Mutations in a minibinder against a Taylorella HIT domain protein

A tryptophan flanked by histidines marks a β-strand of the target, a HIT domain-containing protein from Taylorella. Around it lie helices and loops rich in aromatic and aliphatic side chains. An 85-residue minibinder was varied against this protein, each variant being built on the best design so far, the current lead. All structures and changes in binding described here were computed, and none was measured.

Target sequence: MTDLSIADRHYLMDHIYLIEGVQRNLLKAVKVNLAQFGNVVPHLHWHVIPRFSWDLRYPNSFWSDDMRERDDAYLAKLAELYKMVPEYHAALLDAFIKHSIGDKAVECGCH

Starting binder: MFLIFVPLPGGLPYLVIDVSRRRVIYGQLPYADVDFEEERELAREAVEFLKRVLRKYGGVELEFYDVEDEEDLEEVVEEYREFFR

Predicted structure:
């Protein structure tokens, strides 16, 4: 992170904050996990992970062993979440466009 | 390259945001938690809807691509596959 200029760090973190906001407000995630990795891939990358009380590993790490079975209740919750995916991705795009208002070449018609 | 990964439970669908190239890439993990027939059908429908949305906005600076079309992301996608197994 500190290899970036101050402006580039702010620009990056603004995107991460916008994604977290959409996950909390639209998907109703109970928590959002933020993690930065880069051991295998040489590029700087972040994970913005919405957590739900019904996901297989909550409250443990997203990468931990399962705490729950993939039963009918889990599958029903997952199906409900997957129906939100088009709206969720459109909301992410809308947030990025509003953040990039100084970049006049970008348009999104998903409003 | 600066990437932001936005996974969901079940491994599908997810986004990769390439801030430096000003593009959004989406993908699916073909063998993650989506190994049940009902989940695969729902994921398939969601992906097809997302593809229609992305085609509508193709040619703008925030372009949406399928991760299967992005060869340089294969290592990152494989990292997710390992963790979701």
């Amino acid at each position: 992170m500190t290899d970036l200029s101050i402006a580039d760090r702010h620009y990056l973190m603004d995107h991460i904050y916008l994604i977290e906001g959409v996950q909390r407000n639209l998907l109703k995630a109970v928590k959002v996990n933020l993690a930065q990795f880069g051991n295998v891939v040489p590029h700087l990358h972040w994970h913005v992970i919405p957590r739900f009380s019904w996901d297989l590993r909550y409250p443990n790490s997203f990468w931990s062993d399962d705490m729950r079975e993939r039963d009918d209740a889990y599958l029903a919750k997952l199906a409900e979440l997957y129906k939100m995916v088009p709206e969720y991705h459109a909301a992410l795009l809308d947030a990025f466009i509003k953040h990039s208002i100084g970049d006049k070449a970008v348009e999104c018609g998903c409003h | 390259m600066f990437l932001i990964f936005v996974p969901l439970p079940g491994g599908l669908p997810y986004l990769v945001i390439d801030v430096s190239r000003r593009r959004v890439i989406y993908g699916q993990l073909p063998y993650a938690d989506v190994d049940f027939e009902e989940e695969r059908e729902l994921a398939r429908e969601a992906v097809e809807f997302l593809k229609r949305v992305l085609r509508k906005y193709g040619g703008v600076e925030l372009e949406f691509y399928d991760v299967e079309d992005e060869e340089d992301l294969e290592e990152v996608v494989e990292e997710y596959r390992e963790f979701f197994r």

The E61D mutant, altered in the binder's fourth strand, looked like a wash in the prediction and was set aside. The mutation shortened an acidic side chain without changing its charge. Neither the mutant nor the starting design could be placed reliably on the target, so no contacts could be compared.

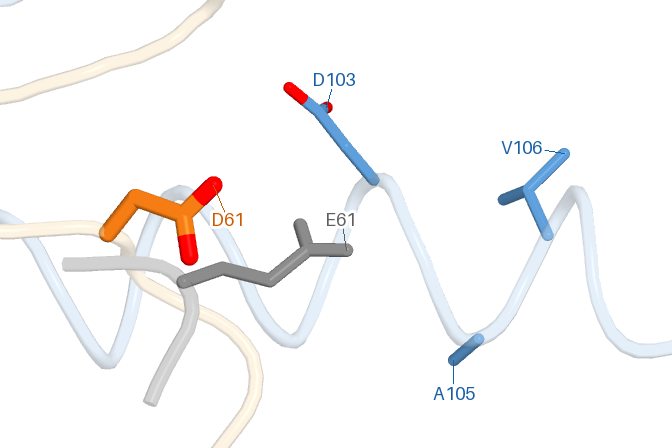
E61D near target Asp103, Ala105 and Val106, with the old side chain in gray, the new one in orange and target residues in blue. Throughout, dashed lines are the polar contacts of just the one model drawn; the description keeps to bonds found in a majority of the models.

Pairing F2N, in the first strand, with E61K brought a probable impairment of predicted binding. The pair replaced an aromatic ring with a small amide and reversed a charge. The placement remained uncertain, and neither mutation could be singled out.

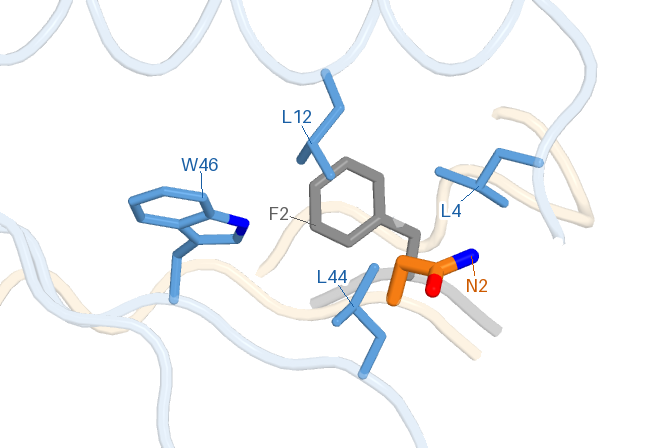
F2N with target Leu4, Leu12, Leu44 and Trp46.

Carrying F2Y and L62S, the binder formed a modelled interaction that about matched the current lead's. Tyrosine preserved the ring, while serine removed nonpolar bulk from the fourth strand. Again there was no dependable structure to interpret, and the lead stood.

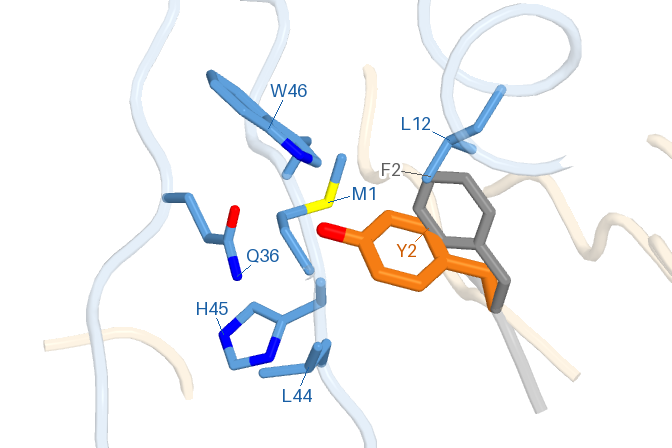
F2Y with target Met1, Leu12, Gln36, Leu44, His45 and Trp46.

According to the prediction, the I4K variant bound worse than the current lead. A charge in place of a branched hydrocarbon may have suited the first strand poorly, although the binding mode was too uncertain to show why.

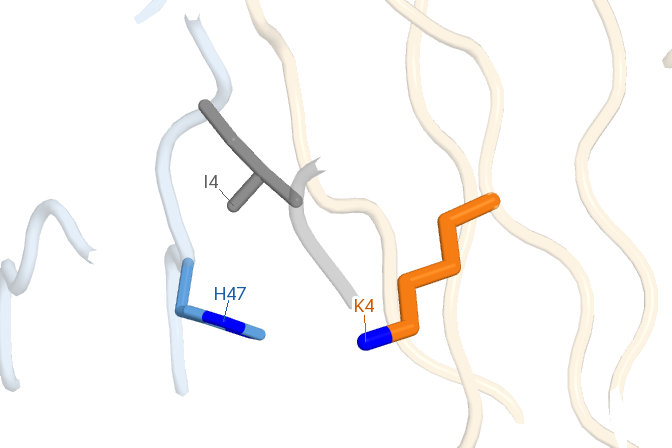
I4K beside target His47, with the earlier binder superposed on the new pose.

The F49R variant gained predicted affinity and became the current lead. The binder now had a credible position, with Arg49 of its first helix resting against target Pro86. Arginine can lay its methylene groups on a proline ring while keeping its charge in water, which may suit a partly exposed site. What the phenylalanine had done there could not be established.

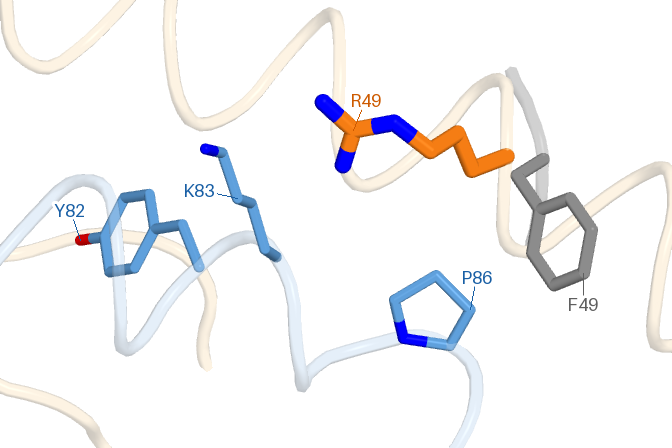
F49R with target Tyr82, Lys83 and Pro86.

With V60A, the modelled association seemed to hold, and the lead was retained. Neither side chain at this loop position touched the target consistently. A new contact between binder Phe84 and target Phe62 brought no evident benefit.

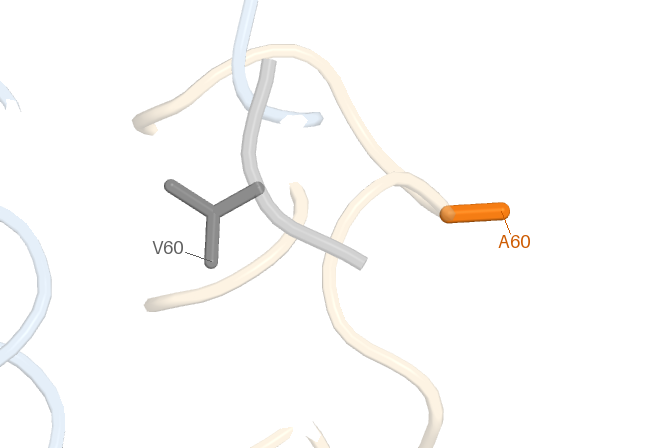
V60A, with the earlier binder superposed on the new pose and no target residue near enough to draw.

The mutant combining the loop mutations L8R and F84Y looked like a step backward in the prediction. Binder Leu8 had nestled against target Pro50, Leu81 and Tyr82, whereas Phe84 had no lasting partner. The variant could no longer be placed with confidence. Arginine in that nonpolar patch was a plausible cause, though it was not tested alone.

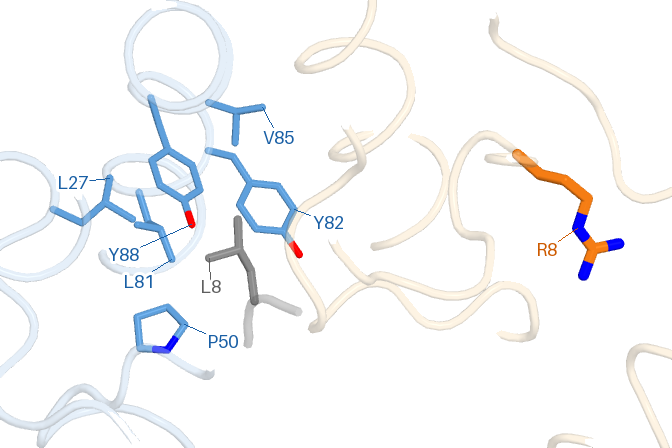
L8R among target Leu27, Pro50, Leu81, Tyr82, Val85 and Tyr88, with the variant superposed on the earlier pose.

G11Y together with Y57N gave a probable impairment in the model. Binder loop position 11 only grazed target Tyr82, with or without a ring. In the first helix, Tyr57 had lain against target Leu93, Asp94 and Ile97 and hydrogen-bonded to Asp94, and the shorter asparagine kept none of this. That loss may have outweighed new contacts from binder Arg22 and Val24, but the mutations were not separated.

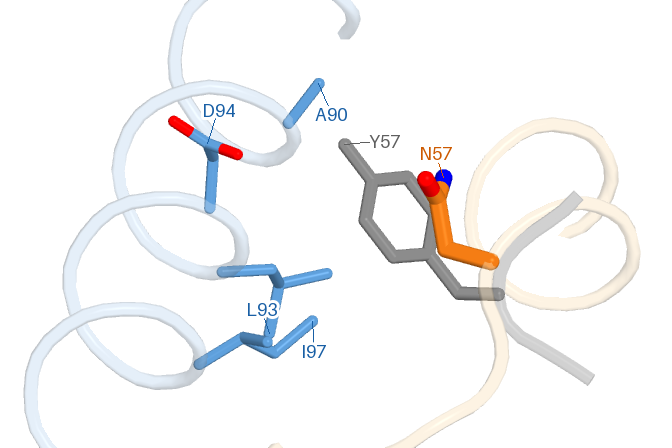
Y57N with target Ala90, Leu93, Asp94 and Ile97.

Carrying P7V, the binder was predicted to interact about as strongly as the current lead, which stayed in place. The loop proline had touched target Ile49 and Phe62, and valine kept only Phe62. New contacts from binder Phe36 and Glu38 to target Leu75 perhaps compensated.

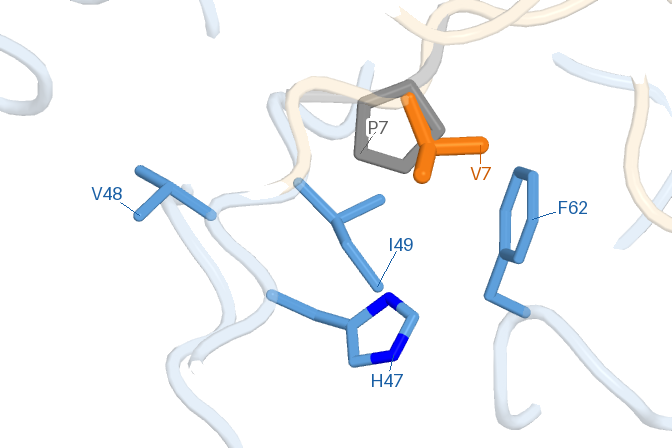
P7V with target His47, Val48, Ile49 and Phe62.

By prediction, the L42F variant bound worse than the current lead. Leu42, in the binder's first helix, had met target Leu78, Ala79 and Tyr82, but phenylalanine reached only Tyr82. The binder moved, gaining a contact with target Ile97 while losing others at Pro50, His89 and Asp94. The rigid ring apparently fitted less well than leucine.

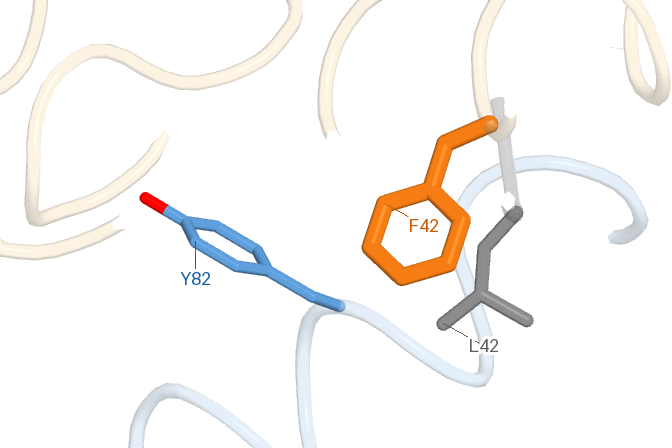
L42F beside target Tyr82, with the earlier binder superposed on the new pose.

The L8P variant lost predicted affinity. The leucine's contacts with target Pro50, Leu81 and Tyr82 gave way to an uncertain placement. Proline is nonpolar but short, and it constrains the backbone. Taken with the arginine variant, this suggested that the position needed both reach and hydrocarbon character.

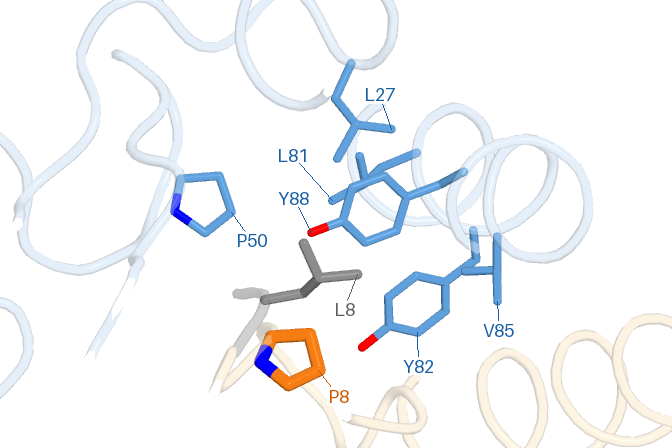
L8P among target Leu27, Pro50, Leu81, Tyr82, Val85 and Tyr88.

With L50I, the computed association seemed unchanged, and the mutation was not kept. This residue of the first helix traded target Pro86 and His89 for Leu93, while binder Leu8, Asp33 and Leu42 picked up contacts. The isomer seemed to redistribute the packing without improving it.

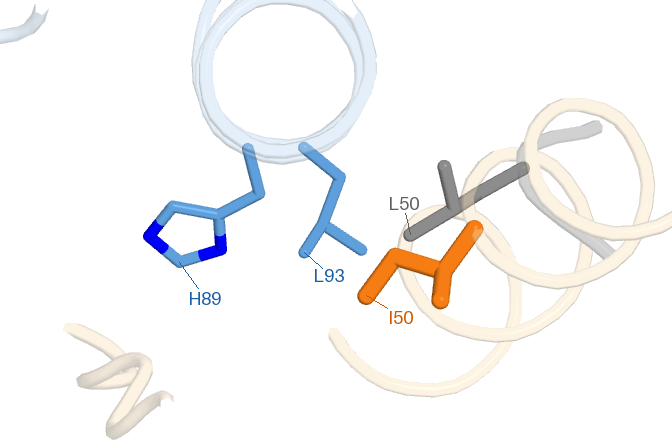
L50I with target His89 and Leu93, the earlier binder being superposed on the new pose.

In the model, the P9L mutant looked like a step backward. Binder Pro9 had sat in a loop against target Phe52, Trp54, Asp55 and Leu81, with its backbone hydrogen-bonded to Tyr82. With leucine, no trustworthy arrangement emerged, so nonpolar character alone appeared insufficient.

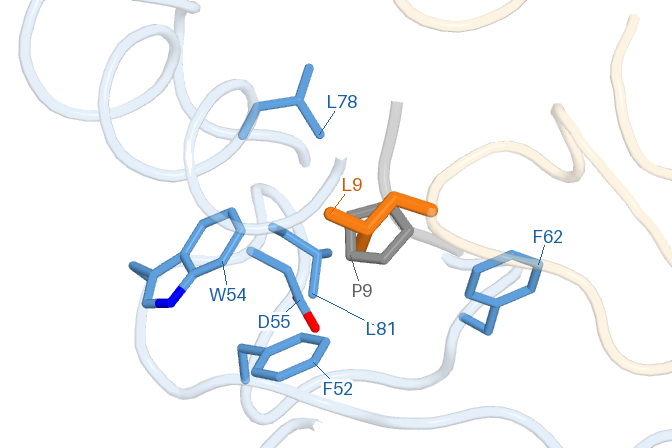
P9L among target Phe52, Trp54, Asp55, Phe62, Leu78 and Leu81.

For P9G, the prediction was a probable impairment. Glycine removed the ring that had met the target's aromatic side chains, and the placement again became unreliable. Since larger and smaller replacements both fared poorly, proline probably supplied a particular shape and a constrained backbone.

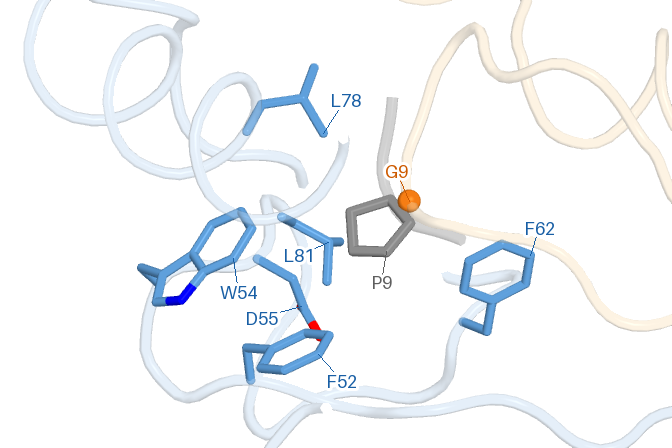
P9G among target Phe52, Trp54, Asp55, Phe62, Leu78 and Leu81.

Carrying E39L, the binder formed a computed interaction on a par with the current lead's, and the lead stood. Glu39, in the first helix, had touched target Leu78 and formed a salt bridge with Arg70. Leucine met target Tyr82 instead, and binder Leu42 gained Pro86. Nonpolar packing apparently made up for the ion pair.

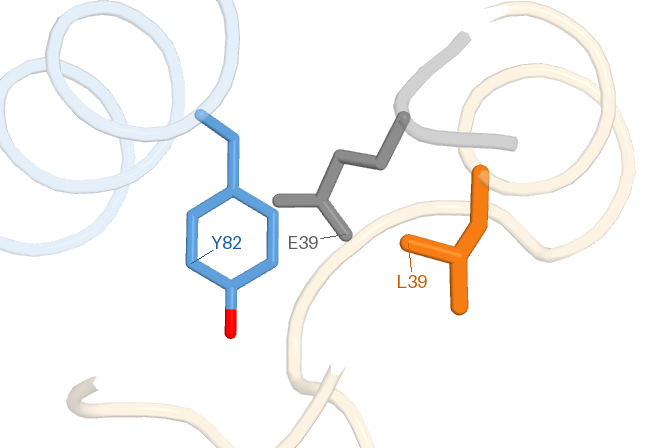
E39L beside target Tyr82, with the earlier binder superposed on the new pose.

According to the prediction, the L15M variant bound better than the current lead, and replaced it. Leucine in the second strand had only brushed target His89 and Leu92, whereas methionine settled against both, presumably through its longer, flexible chain. Binder Met1 also gained a backbone hydrogen bond with target Leu44, Ile4 moved from target Leu12 to Ile16, and Leu8 reached Tyr88. The hydrogen bond from binder Pro9 to target Tyr82 was lost.

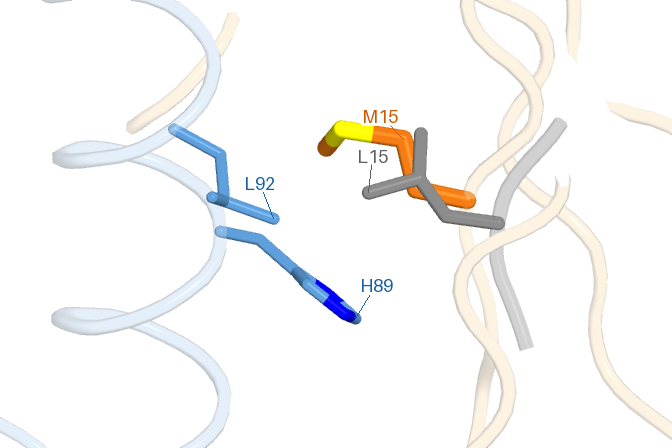
L15M with target His89 and Leu92.

The variant combining L12G and L50M gained predicted affinity, and both mutations were carried forward. Binder Leu12, in a loop, had leaned on target Leu78, Leu81 and Tyr82; glycine exchanged that packing for a backbone hydrogen bond to Tyr82, and binder Pro9 recovered its own. Met50 kept target His89 and Leu93 and added Ala90, which binder Arg49 also reached. Binder Leu8 traded target Pro50 and Tyr88 for Tyr82, and Tyr57 lost its hydrogen bond to Asp94. A closer loop and better helix packing may both have helped, but their shares were unknown.

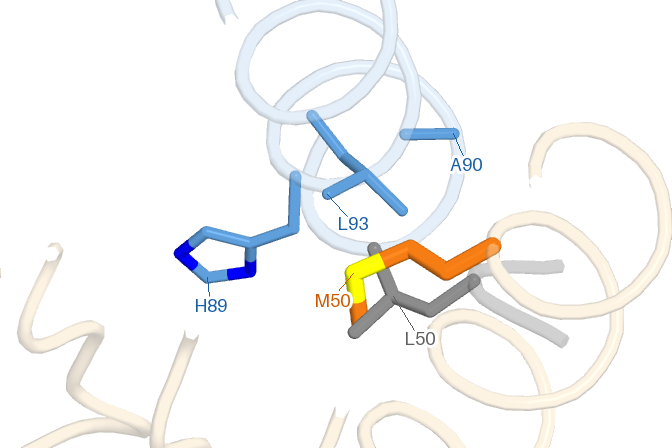
L50M with target His89, Ala90 and Leu93.

With V53A, the modelled association seemed to deteriorate sharply. Valine in the first helix had rested on target Leu93 and Asp94, while alanine lay by Pro86 in a displaced binder. Even the first strand rearranged, finding new partners but losing the Met1 hydrogen bond to target Leu44 and the Phe2 contacts with target Ile16 and Trp46. The valine's modest bulk probably kept the helix in register.

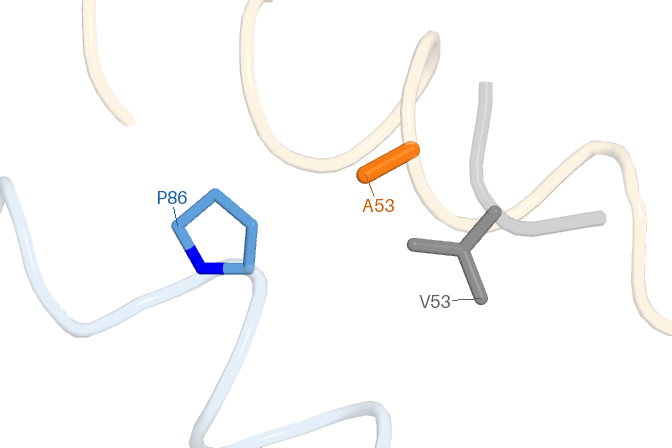
V53A beside target Pro86, with the earlier binder superposed on the new pose.

The Y26I mutant looked like a step backward in the prediction. Tyr26, in the binder's third strand, had both touched and hydrogen-bonded to target His89. Isoleucine, lacking ring and hydroxyl, made no persistent contact. The binder slid, and despite gains elsewhere, its Asp33 lost target Tyr74 and its Val34 lost Leu78. The tyrosine thus seemed to help orient the binder.

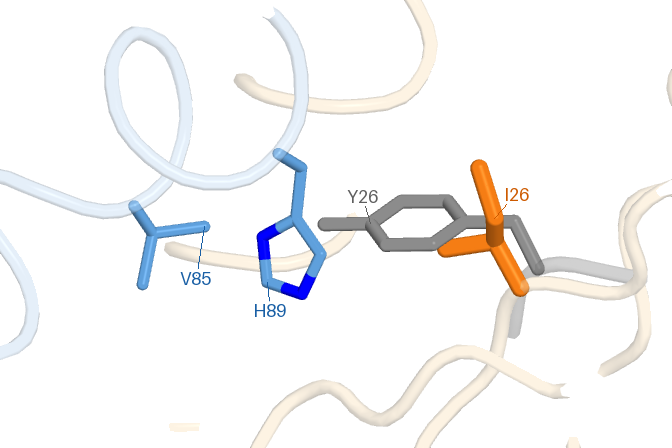
Y26I with target Val85 and His89.

The best design overall carried L12G, L15M, F49R and L50M. It was predicted to bind far better than the starting design, with a confidently modelled interface.

Final binder: MFLIFVPLPGGGPYMVIDVSRRRVIYGQLPYADVDFEEERELAREAVERMKRVLRKYGGVELEFYDVEDEEDLEEVVEEYREFFR

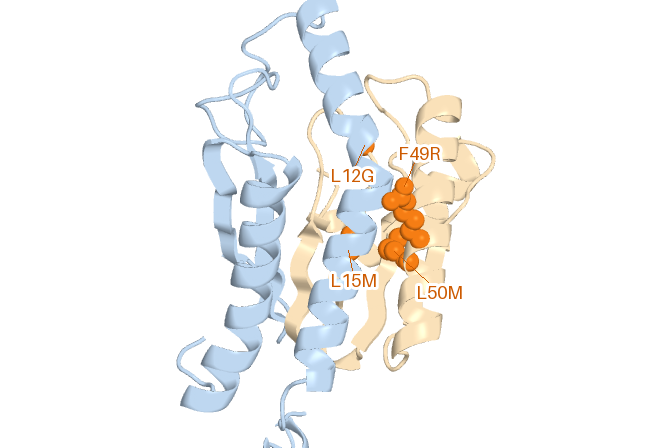
The final complex, with the target in pale blue, the binder in pale orange and the side chains that differ from the start as orange spheres.

For this target, the predictions favored a binder whose first strand paired through backbone hydrogen bonds with target Leu44, Trp46 and Val48, laying nonpolar Phe2 and Ile4 against target Ile16 and Trp46. In the following loop they favored leucine at position 8 and proline at 9, beside target Phe52, Leu81 and Tyr82. Along the target helix running from Pro86 to Lys98, they favored Leu42 and Arg49 at Pro86, a flexible Met15 and a hydrogen-bonding Tyr26 at His89, and the branched Val53 at Leu93. Gly12, Met50 and Tyr57 belonged to the preferred arrangement, although the evidence for them came from paired mutations.

Binder positions 7, 39 and 60 tolerated the substitutions tried. The predictions argued against lysine at position 4, proline and possibly arginine at 8, leucine or glycine at 9, isoleucine at 26 and phenylalanine at 42, and most strongly against trimming Val53 to alanine.